Q: The target is an Arabidopsis pectinesterase inhibitor domain-containing protein: MQGLVNMVYQQTERLGYNNLEMFKGLDRTENYSKLKKYYRSCVKEYELSNKAIEEAKGFASSKAYRSASEAASRAFGSVFVCEAYLEGSKTPGYVTTRNWWFERMCDIDKIFTDLLISTKF

The starting binder is a nanobody, numbered sequentially along its chain: ELQLVESGGGLVQAGGSLTVSCAASGSISNVKLMGWSRQAPGKERELVAEISTNGITNYADTVKGRFTISRDNAKNTLYLQMNSLKPEDTAMYYCAALLYNFRTRRKYDYWGQGTQVTVSG

A: All structures and binding effects here are predicted, not measured.

Q: In the binder's CDR3, L99 only grazes target F80, and D109 has no lasting contact. I need a binder at least as good as the starting baseline. Does L99R with D109Y clear that bar?

A: Yes, it is predicted to far surpass it and becomes the baseline. R99 still grazes F80, while Y109 hydrogen-bonds to target E87. Binder K32 gains contact with target G77, and binder F102 with target S73 and F76, though binder L33 and K107 let go of target Y85 and Y38, respectively. Removing a negative charge near E87 may help, but neither replacement is tested alone.

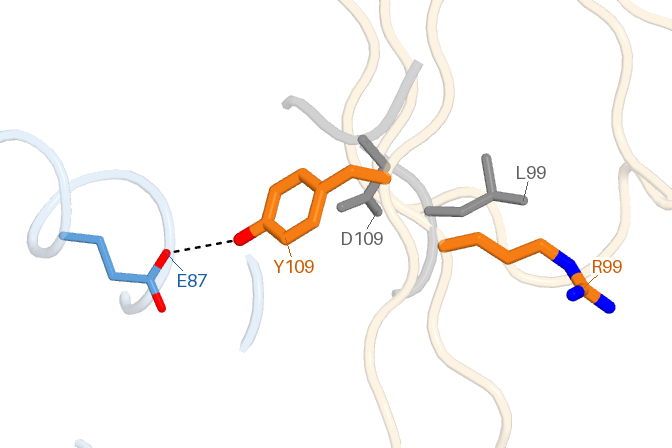
L99R and D109Y beside target E87, with old side chains gray, new ones orange and target residues blue. These views use one predicted model apiece and draw its polar contacts as dashes; the description keeps to bonds found in a majority of the models.

Q: In CDR2, I56 rests against target S41, K44 and E45. Does I56K compromise binding?

A: Yes, severely, in the prediction. The mutant has no reliable bound arrangement, so its contacts are unknown. Lysine may give up snug packing while bringing a positive charge close to K44.

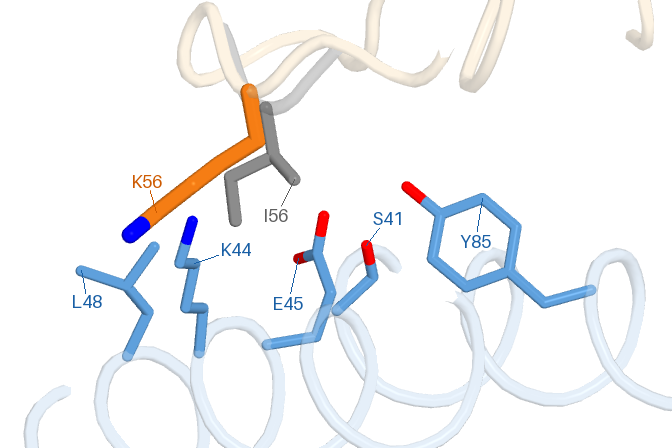
I56K laid onto the baseline pose, near target S41, K44 and E45.

Q: Binder N58, in CDR2, touches target Y38 and hydrogen-bonds to S41. CDR3's K107 lies against target F80 and forms a salt bridge with E87. Is N58W with K107H favorable?

A: No, it is computed to be strongly unfavorable, with no clear placement on the target. Tryptophan may be too bulky, and the shorter, mostly neutral histidine may lose the salt bridge. Either could be responsible.

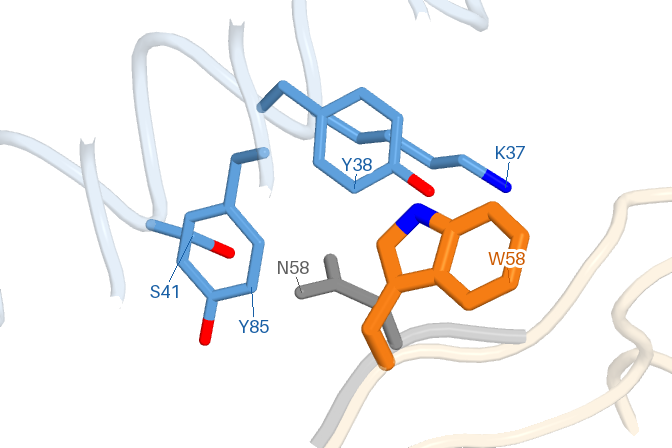
N58W laid onto the baseline pose, near target Y38 and S41.

Q: CDR3's F102 nestles against target S73, F76 and K110. Does F102S at least match the baseline?

A: No, predicted binding falls far short. Serine keeps no stable contact, and binder R105 loses its packing against target I111. A small polar group probably cannot cover the surface that the ring does.

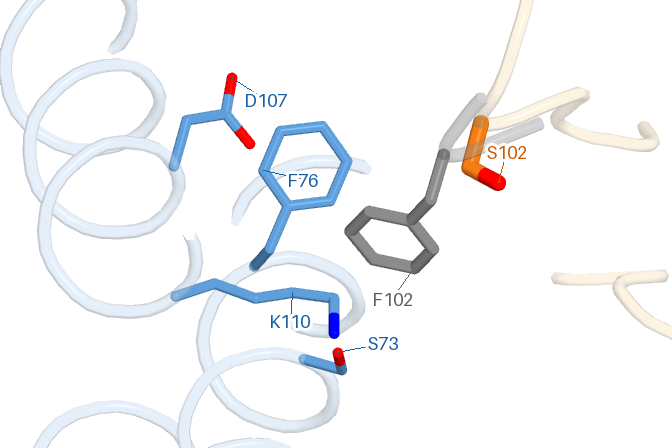
F102S beside target S73, F76 and K110.

Q: Does F102R with K107R compromise binding? It changes that same ring, plus the binder lysine touching target F80 and E87.

A: Yes, it is expected to do so badly, and no dependable pose emerges. R102 could be repelled by target K110, while R107 keeps the charge but changes its shape. Their effects cannot be separated.

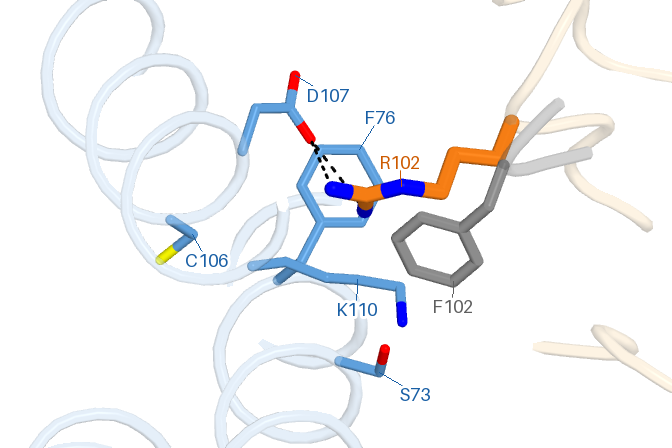
F102R beside target F76, D107 and K110.

Q: Is N58R with F102N favorable, given that binder N58 meets target Y38 and S41, and binder F102 covers the patch around target F76?

A: No, it is modelled as very unfavorable, with the binder's position uncertain. Arginine may crowd a site suited to a short hydrogen-bonding group, and asparagine probably cannot replace aromatic packing.

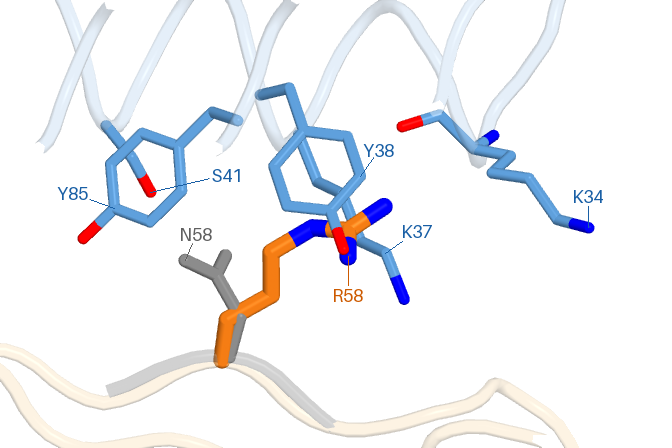
N58R laid onto the baseline pose, near target K37, Y38 and S41.

Q: Neither I28 in CDR1 nor N101 in CDR3 consistently touches the target. Does I28T with N101D clear the bar?

A: Yes, it surpasses the baseline in predicted binding, and both replacements carry forward. Neither new residue makes a steady contact, and binder framework residue D61 loses a hydrogen bond to target S33. The contacts do not explain the gain.

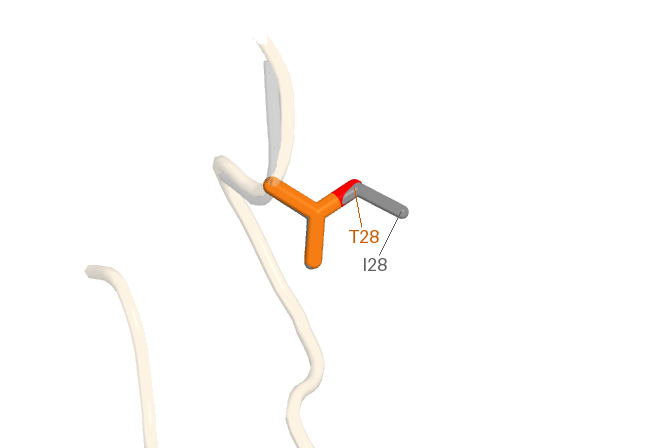
I28T, with no target residue close enough to draw.

Q: CDR1's L33 touches target V81. CDR3's R105 lies along target D107 and I111, forming a salt bridge with D107. Does L33V with R105H compromise binding?

A: Yes, the predicted loss is large. V33 still touches V81, but H105 keeps only a hydrogen bond to D107, and binder F102 slips off target S73. Losing arginine's reach and charge is a plausible cause, though L33V may contribute.

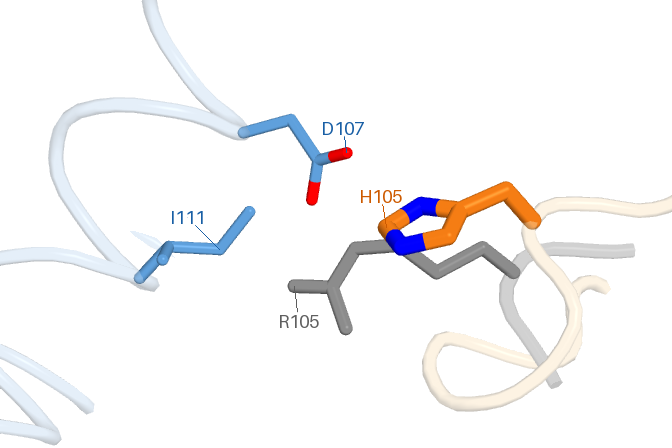
R105H beside target D107 and I111.

Q: CDR3's Y100 sits against target F76 and F80. Is Y100K favorable together with R105L, which removes the arginine at target D107 and I111?

A: No, the prediction is highly unfavorable and gives no trustworthy pose. Lysine probably fits the aromatic surface less well than tyrosine, and leucine cannot form a salt bridge. Either or both may matter.

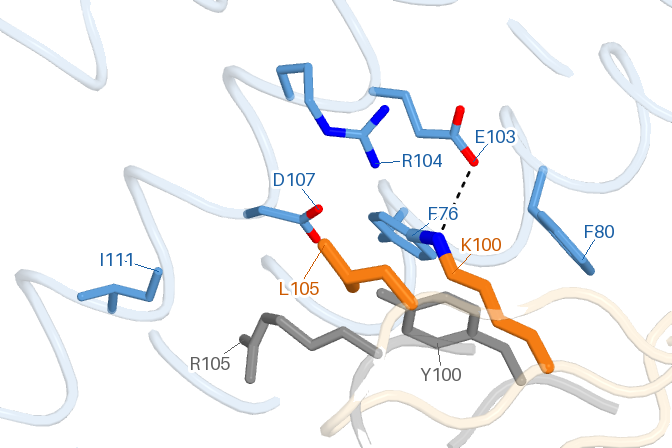
Y100K and R105L beside target F76, F80, D107 and I111.

Q: In CDR1, S29 has no regular partner, while K32 leans on target G77 and F80. Is S29F with K32F at least as good as the baseline?

A: No, it is computed to fall far short. The binder finds no convincing placement, so contacts offer no explanation. One ring or both might disturb the loop.

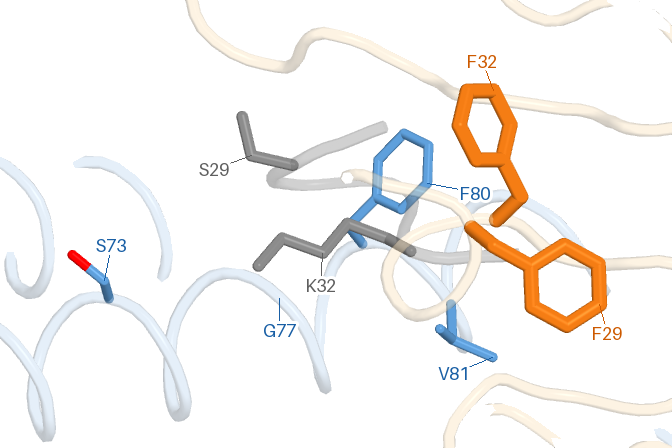
S29F and K32F beside target S73, G77, F80 and V81.

Q: Does K32F alone, replacing that lysine at target G77 and F80, compromise binding?

A: No, it is a predicted improvement and becomes the baseline. F32 touches the same residues, and a flat, nonpolar ring probably suits this glycine and phenylalanine surface better than lysine does. That points to S29F as the previous mutant's problem, at least alongside F32.

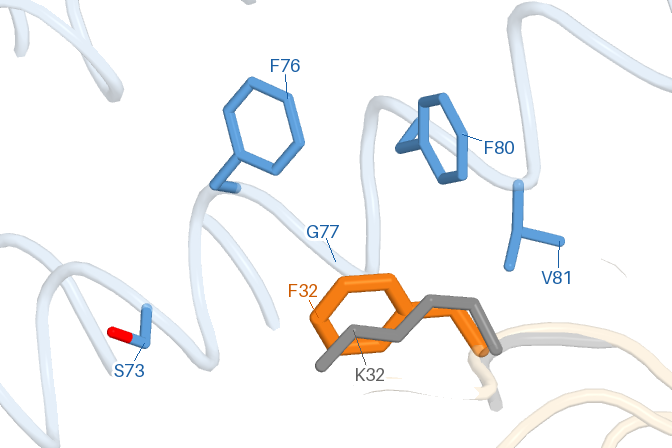
K32F beside target G77 and F80.

Q: Binder I56 contacts target K44 and E45. Binder K107 touches target F80 and now forms salt bridges with E83 and E87. Is I56Y with K107G favorable?

A: No, it is expected to be markedly unfavorable. Y56 meets target S41 and K44, hydrogen-bonding to S41, but G107 merely brushes F80. Binder E50 and N58 also lose their hold on target Y38. The missing salt bridges may be costly, and tyrosine may displace its CDR2 neighbors.

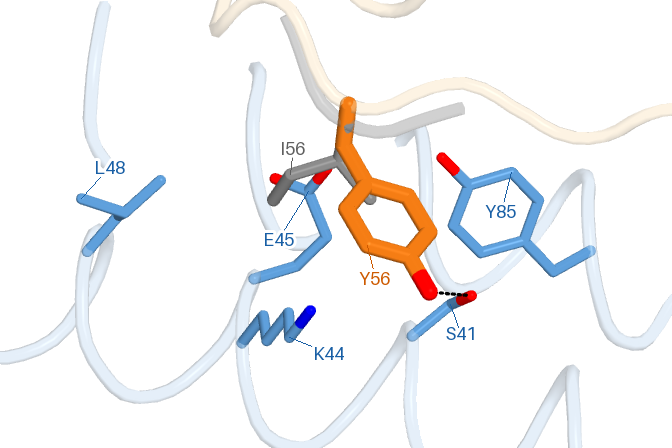
I56Y beside target S41, K44 and E45.

Q: F102L replaces the binder's ring at target S73, F76 and K110 with another hydrophobic group. Does it clear the bar?

A: No, modelled binding falls far short. Like serine, leucine makes no lasting contact. This suggests that hydrophobicity is not enough and the site needs the ring's size or flat face.

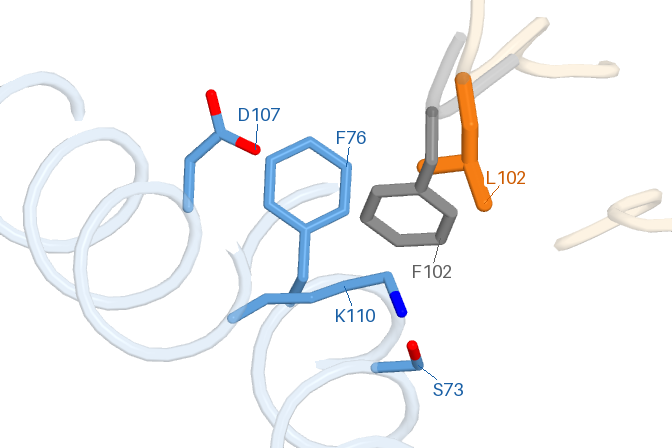
F102L beside target S73, F76 and K110.

Q: CDR2's S52 hydrogen-bonds to target E45 and touches V81. Does S52W compromise binding when paired with F102Q, at the patch around target F76?

A: Yes, heavily, according to the prediction, and the pose is unresolved. Tryptophan may not fit in serine's space, but losing F102 could be enough by itself, as the single replacements suggest.

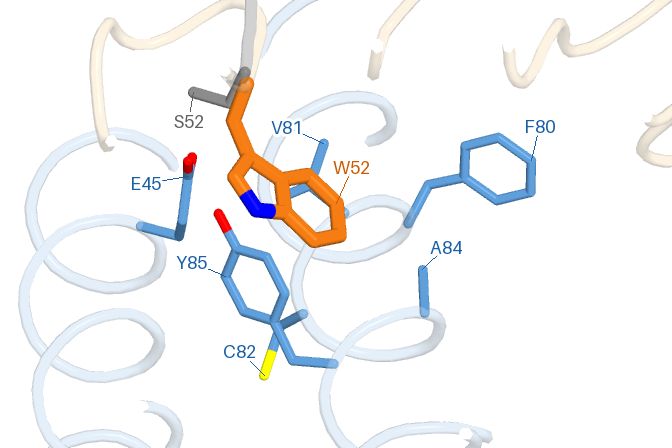
S52W laid onto the baseline pose, near target E45, V81 and Y85.

Q: Binder L33 meets target V81, and binder K107 meets target F80, E83 and E87. Is L33H with K107P favorable?

A: No, it is predicted to be strongly unfavorable. H33 still touches V81 and P107 touches F80, but the salt bridges are gone. That loss may explain it, though proline could also strain the loop, and histidine adds polarity at a nonpolar contact.

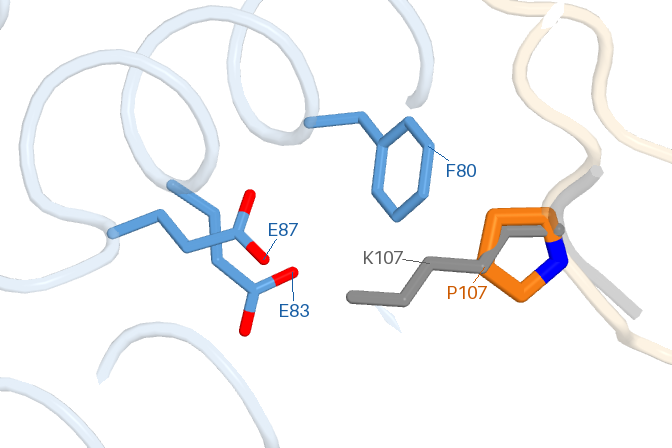
K107P beside target F80, E83 and E87.

Q: Which design is best overall?

A: The baseline carrying I28T, K32F, L99R, N101D and D109Y, which is predicted to bind far better than the start, with a confidently modelled interface.

Its sequence is: ELQLVESGGGLVQAGGSLTVSCAASGSTSNVFLMGWSRQAPGKERELVAEISTNGITNYADTVKGRFTISRDNAKNTLYLQMNSLKPEDTAMYYCAALRYDFRTRRKYYYWGQGTQVTVSG

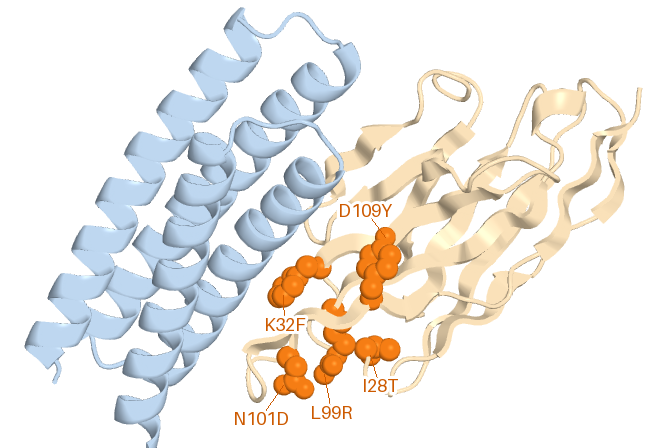
The final complex, with the target pale blue, the binder pale orange and side chains that differ from the start as orange spheres.

Q: What does this target want from a binder?

A: The predictions favor aromatic rings at binder positions 32, 100 and 102, covering the helical surface around target F76, G77 and F80 alongside binder L98. Single replacements support F32 and F102 most directly. They also favor long, positive side chains nearby: R105 for target D107, and K107 for target E83 and E87, although that evidence comes from paired replacements. So does the case for a neutral hydrogen-bond donor at binder position 109.

In CDR2, the favored design keeps compact polar residues: S52 and N54 for target E45, and N58 for target S41. Binder I56 supplies nonpolar packing, E50 hydrogen-bonds to target Y38, and the binder's Y59 backbone and D61 hold target K37.

The predictions argue against losing the ring at binder position 102, placing lysine at 56, or adding phenylalanine at 29 alongside F32. Less certainly, they disfavor bulk at 52 or 58 and removing the charge at 105 or 107.